# Side-chain swaps in a minibinder against a RelE/ParE family toxin

The target is a type II toxin-antitoxin system RelE/ParE family toxin from Pseudomonadota.

Target sequence: MKAGATIWAVRVTNTARDDFRCIIGWSALQFGKRQARIDADTLSAAVQELMAGPTLCGVQARDDIAAGILTLHVARNGRTGRHFVMFQVAQQHRHVIDVLRILHEAMDLPRHMSSFMRDA

Starting binder: SPLPGESPEAYAERLFAGTLLRLVFELPPGSIIRYEILPDGSPVYIVRDPDGNIRAYPVVDEDDQ

The two are predicted to dock like this:
């Protein structure tokens, strides 16, 4: 990595880990184990890209949901998918990203996200 | 793509086995995961668990070009 690279780390919350499990499990029920494994790779690839930092191409600021919330859609680099990764920059650690949720793009996100943030 | 003669199941396992997701599921919640290139060029995940223990896990997957 040549350009001005600050090495970032990720921390996946329990809620986001449960989101991974639910998405993969649902995919296995709907489309079989092979597709579920492809979907798992797609989701994990998006999370790994965040290790380059929160300013990579495709990141959207979602302060309309809550201050500091960012998203990255998983359909990138030739991969397909209908989810996005919701994350924020951790305040207590330098250069750490908190992955908060993995959500389906068709979900009409209400501005009442405080309920899941409260239980984090 | 699958390799010649590779079953779809083996293909999916190969892709999944080398991914970050394995660490996410196996590590304690709150573990901090960083990607690094070692001096010899080997890619690794450096993991710090909530107890402060640091380990290196080799990245099994390679660029598919």
């Amino acid at each position: 990595m040549k350009a001005g690279a600050t090495i970032w780390a990720v921390r996946v919350t329990n809620t986001a880990r449960d989101d991974f499990r639910c998405i993969i499990g649902w995919s296995a029920l709907q489309f079989g184990k092979r597709q579920a494994r492809i979907d798992a790779d797609t989701l994990s690839a998006a999370v790994q890209e965040l290790m380059a930092g929160p300013t990579l191409c495709g990141v959207q600021a979602r302060d309309d949901i809550a201050a500091g919330i960012l998203t990255l859609h998983v359909a990138r680099n030739g991969r397909t998918g209908r989810h996005f990764v919701m994350f924020q920059v951790a305040q207590q650690h330098r250069h750490v990203i908190d992955v908060l949720r993995i959500l389906h793009e068709a979900m009409d996100l209400p501005r009442h996200m405080s309920s899941f943030m409260r239980d984090a | 793509s699958p390799l010649p003669g590779e079953s779809p199941e083996a293909y999916a396992e190969r892709l999944f086995a080398g991914t970050l997701l394995r660490l996410v599921f196996e590590l304690p919640p709150g573990s901090i995961i960083r990607y690094e290139i070692l001096p010899d060029g080997s890619p690794v995940y450096i993991v710090r668990d909530p107890d402060g223990n640091i380990r290196a896990y080799p990245v099994v997957d390679e660029d598919d070009q």

All structures here are computed, and their consequences for binding are predictions that no experiment has tested.

1. The first variant pairs E36M with Y45L, and predicted affinity is lower than for the starting design. Binder Y45, on the second strand, had hydrogen-bonded to target Q48 and rested against M51, while binder E36 only grazed target I7. The variant cannot be placed reliably on the target. Losing the aromatic ring is a plausible cause, though the swaps are not separated.

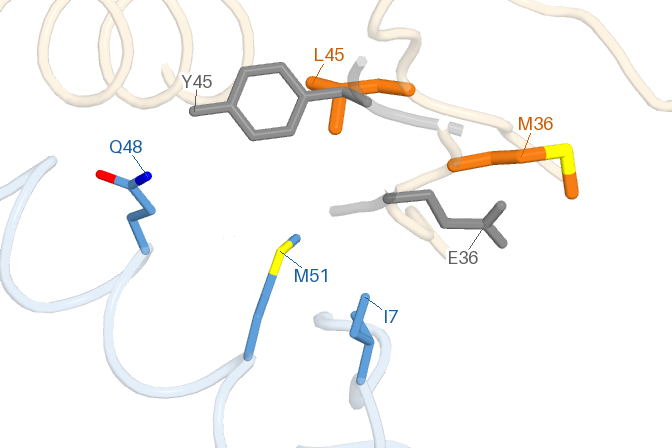
Y45L and E36M are shown near target I7, Q48 and M51, with old side chains gray, new ones orange and target residues blue. Here and below, any dashes link polar atoms that lie close in one sampled model; the text goes by what most predictions agree on, which may be fewer bonds.

2. Together, E9Y, F16Y and S31R are predicted to destabilize the complex. Of the three original residues, only F16 on the binder's helix had a substantial contact, with target A40. An added hydroxyl may fit poorly there, but the variant has no dependable binding position to inspect.

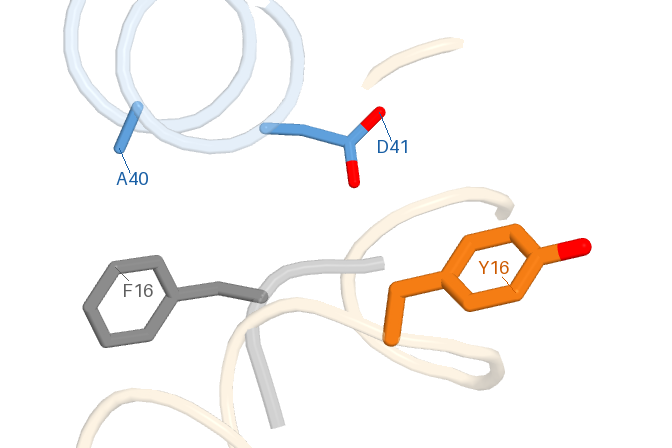
F16Y is overlaid on the earlier design's pose, beside target A40 and D41.

3. With G30W, I32V and R34M, predicted affinity is lower, so the starting design stays. On the binder's first strand, I32 had met target R11 and H93, and R34 had met target I7 and A9. Docking becomes uncertain, perhaps because those contacts suffer or because tryptophan restricts a loop that had a flexible glycine.

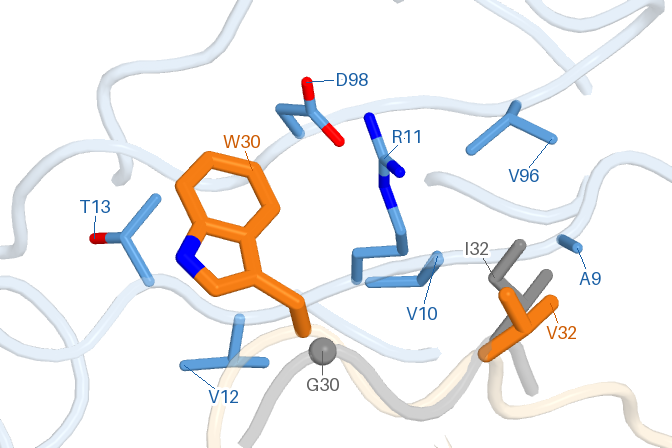
I32V and G30W appear with target residues A9 through T13, V96 and D98.

4. The single swap V24I is predicted to stabilize the complex greatly, making this the best design so far. Valine on the binder's helix touched target V12 and R17. Isoleucine keeps both and also reaches target F20, so its extra carbon probably fills a hydrophobic gap. Elsewhere, binder E13 gains a contact with target R21.

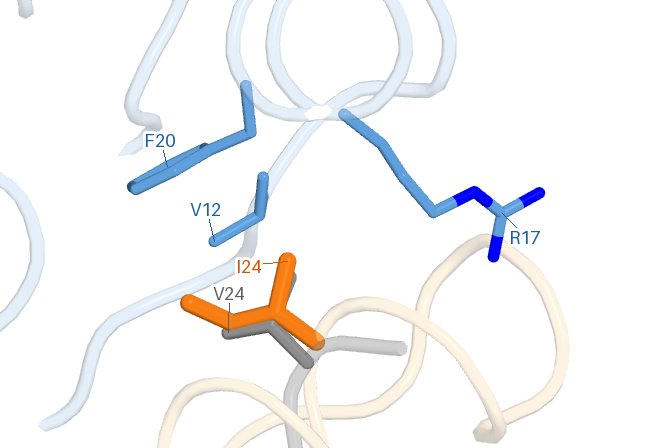
V24I is shown among target V12, R17 and F20.

5. Next come I24L and R34L, and predicted affinity is much lower. Binder I24 had nestled against target V12, R17 and F20, and binder R34 against target I7 and A9; now no clear binding mode emerges. Leucine is as large as isoleucine but branches differently, so shape may matter, although R34L could also be responsible.

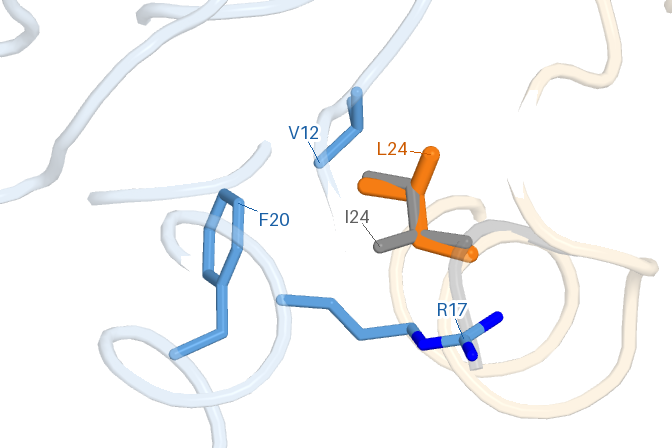
I24L is drawn with target V12, R17 and F20.

6. A variant carrying A12L, I24L and I33V is predicted to destabilize the complex severely. Binder A12 had touched the target's own I24, and binder I33 had lain along target V10. The new arrangement is unresolved. Leucine at binder position 24 again accompanies a large loss, which casts suspicion on it without isolating it.

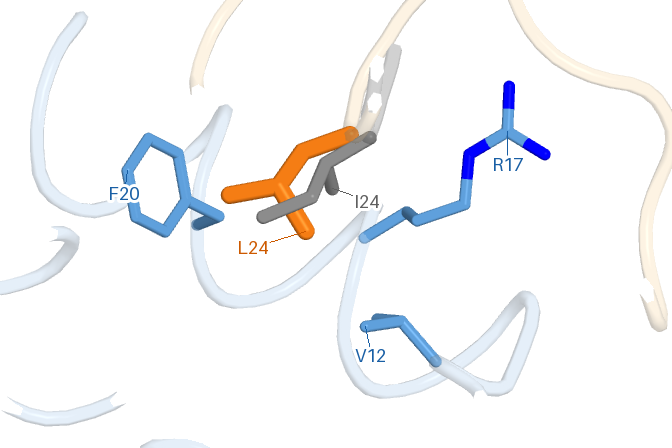
Target V12, R17 and F20 surround the I24L swap.

7. Combining L20V with I24V gives far lower predicted affinity. Both helix side chains shrink: binder L20 had covered target V47, Q48 and M51, and binder I24 had reached target F20. The starting design docked with valine at 24 and this variant does not dock reliably, which suggests that shortening L20 has its own cost.

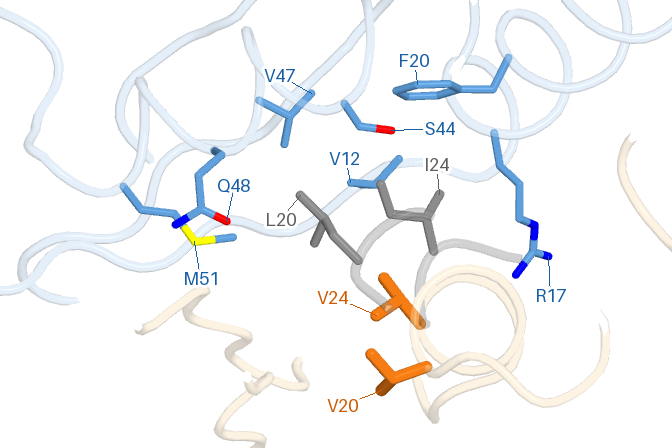
I24V and L20V are overlaid on the earlier pose, with target V12, R17, F20, V47, Q48 and M51.

8. A12T alone leaves predicted affinity about the same and is not kept. Threonine on the binder's helix touches target I24, as alanine did. Binder F16 trades target A40 for K33, and binder P8 leaves target G25 and L29. The site seems to tolerate a small polar group without profiting from it.

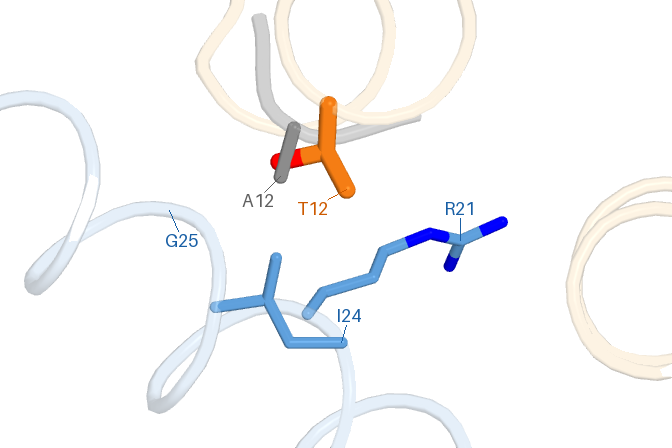
A12T sits beside target R21, I24 and G25.

9. The swaps F25E, Y45F and A56V are predicted to destabilize the complex. The ring of binder F25 had lain against target R17, F20 and R21, whereas glutamate makes only a backbone hydrogen bond to R21. Binder F45 keeps target M51 but loses Q48, position 56 has no lasting contact, and the whole binder shifts. Despite its arginines, the patch facing position 25 probably prefers a ring, which can cover their hydrocarbon stems.

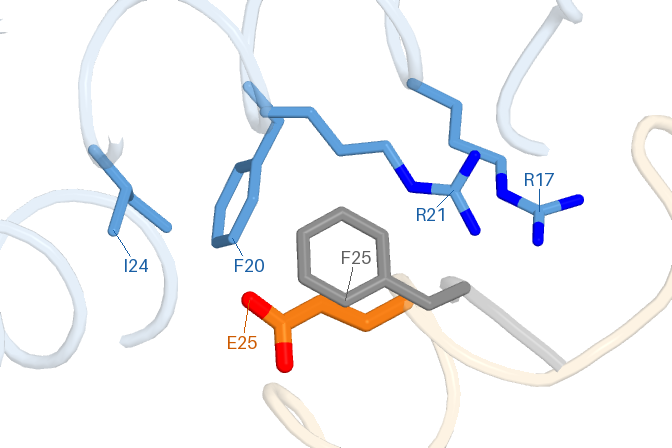
F25E is shown with target R17, F20, R21 and I24.

10. With I33V, Y35P and Y45F, predicted affinity is higher, and all three enter the best design so far. On the first strand, binder P35 touches target I7 and M51, where tyrosine had touched Q48. Binder V33 retains the backbone hydrogen bond to target V10, and binder F45 stays on target M51. The binder also shifts, bringing its A17 against target S44 and A45. This new seating may explain the gain, but no single swap can be credited.

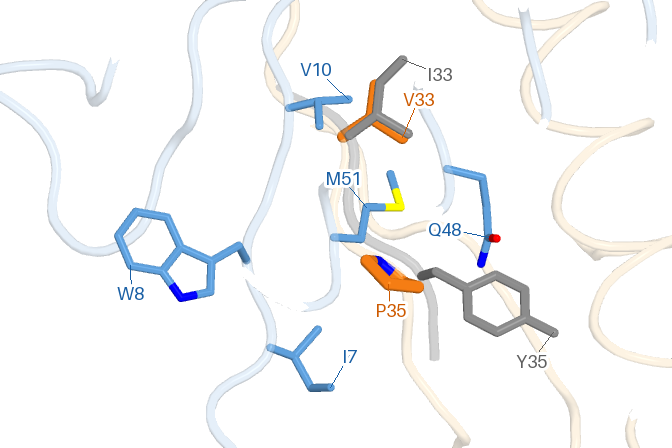
I33V and Y35P appear with target I7, W8, V10, Q48 and M51.

11. Introducing A17V and S31E makes predicted affinity much lower. On the binder's helix, A17 had made a backbone hydrogen bond to target S44 and touched A45, while binder S31 only brushed the target. The variant finds no convincing placement, possibly because branched valine crowds the closely apposed helices.

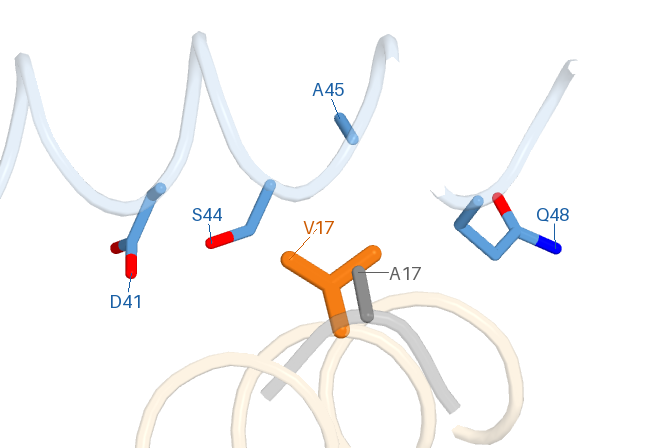
A17V is drawn beside target D41, S44, A45 and Q48.

12. E13N with P29Q is predicted to leave stability essentially unchanged, and neither is carried forward. Binder position 13 skims target Q48 either way. In the binder's loop, glutamine gains a hydrogen bond to target N14 but gives up proline's contact with target R17, changes that may offset each other.

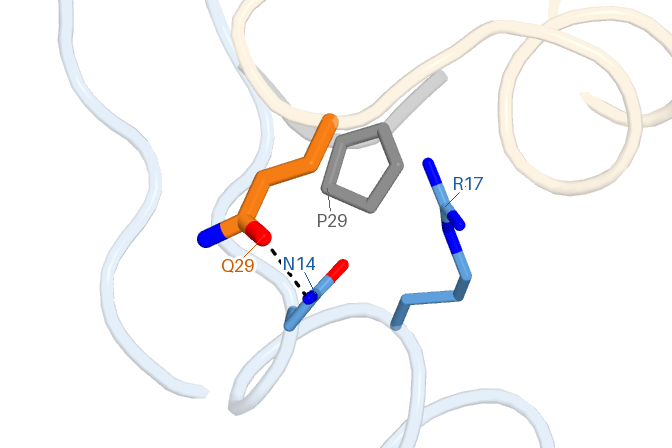
P29Q is shown next to target N14 and R17.

13. The pair F25D and V33Q is predicted to destabilize the complex sharply. Binder F25 had covered target R17, F20, R21 and I24, and binder V33 had leaned on target M51. Both hydrophobic side chains turn polar, and no trustworthy docking remains. Burying such groups is costly, an explanation that also fits the earlier variant with glutamate at 25.

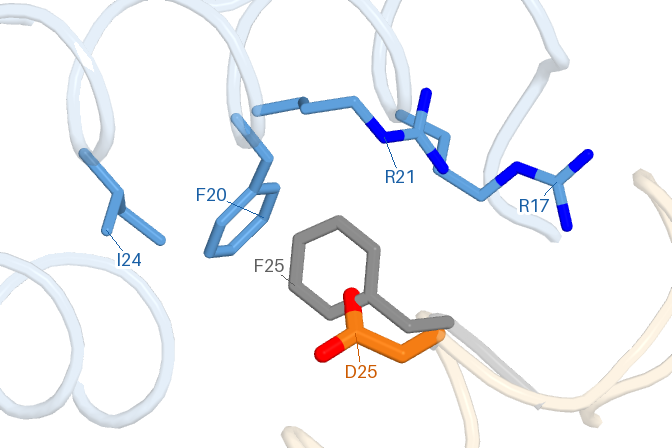
F25D is overlaid on the earlier pose, among target R17, F20, R21 and I24.

14. Reversing one earlier swap, V33I makes little difference to predicted affinity, so valine stays. Both residues touch target M51 and bond to target V10 through the backbone. This suggests that the gain in variant 10 owed more to Y35P, Y45F or their combination.

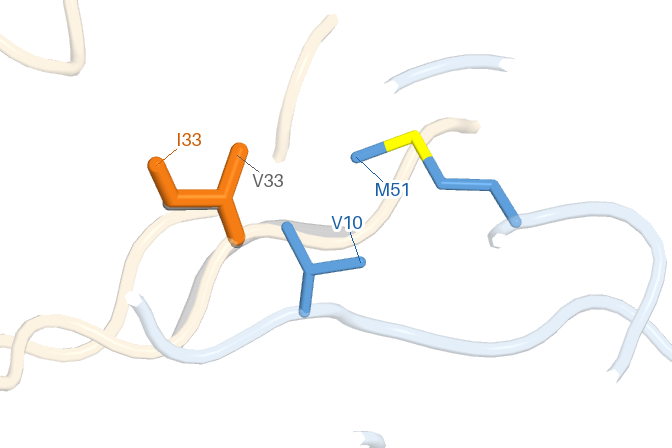
V33I appears beside target V10 and M51.

15. P29I and F45Y are together predicted to stabilize the complex, and both join the best design so far. Binder I29 meets target N14 and R17, as proline did. Binder Y45 rests on target M51 without regaining its hydrogen bond to Q48. With the partners unchanged, the contacts do not explain the gain or show which swap supplies it.

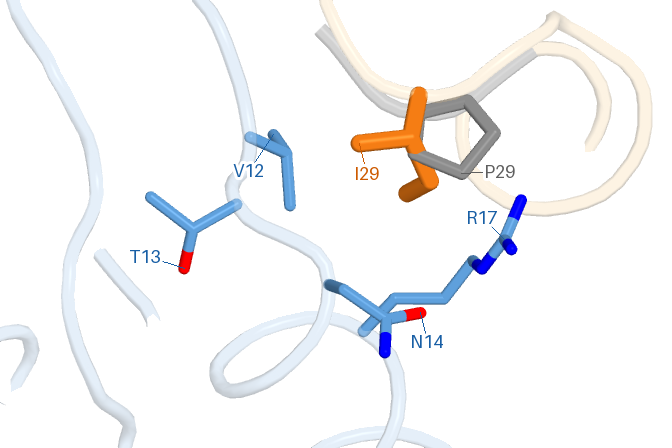
P29I is shown with target V12, T13, N14 and R17.

16. After E13D, I32M and V33I, predicted affinity is about level, and the swaps are set aside. Binder position 13 has no persistent partner, and position 33 keeps its contacts. Binder M32 holds on to target R11 and H93 but loses V96, so that contact appears dispensable in this combination.

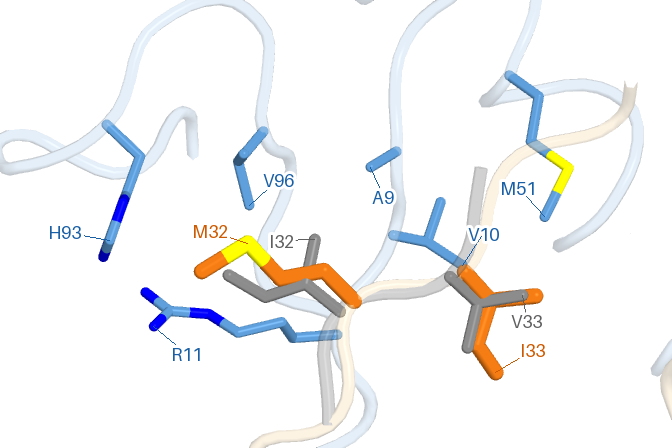
I32M and V33I are drawn with target A9, V10, R11, M51, H93 and V96.

The best design overall is variant 15, which differs from the start by V24I, P29I, I33V and Y35P. Its predicted affinity is much higher than the starting design's, and its interface is modeled with confidence.

Final binder: SPLPGESPEAYAERLFAGTLLRLIFELPIGSIVRPEILPDGSPVYIVRDPDGNIRAYPVVDEDDQ

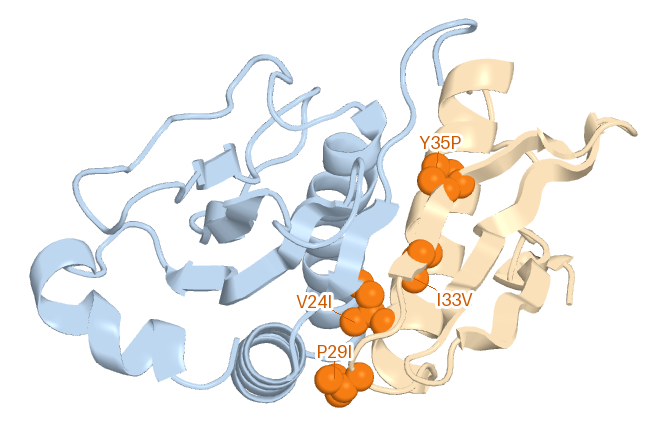
The whole final complex shows the target in pale blue and the binder in pale orange, with side chains that differ from the start as orange spheres.

The predictions favor a binder helix with a closely fitted hydrophobic face. The clearest preference is isoleucine at 24, against target V12, R17 and F20. Around it, binder F25 lays a ring over target R17, F20, R21 and I24, binder L21 meets target F20, A40 and S44, and binder L20 covers target V47, Q48 and M51. A small residue seems to suit position 17.

Along its first strand, the favored binder pairs its backbone with target V10 through valine or isoleucine at 33, flanked by I32 and R34. Proline at 35 and an aromatic ring at 45 enclose target M51, and the best combination has tyrosine at 45 with isoleucine at loop position 29.

The predictions disfavor variants with an acid at binder position 25, valine or leucine at 24, valine at 17 or 20, glutamine at 33, leucine at 45, or a replacement for R34. Most of these swaps come with others, so they are cautions about likely causes.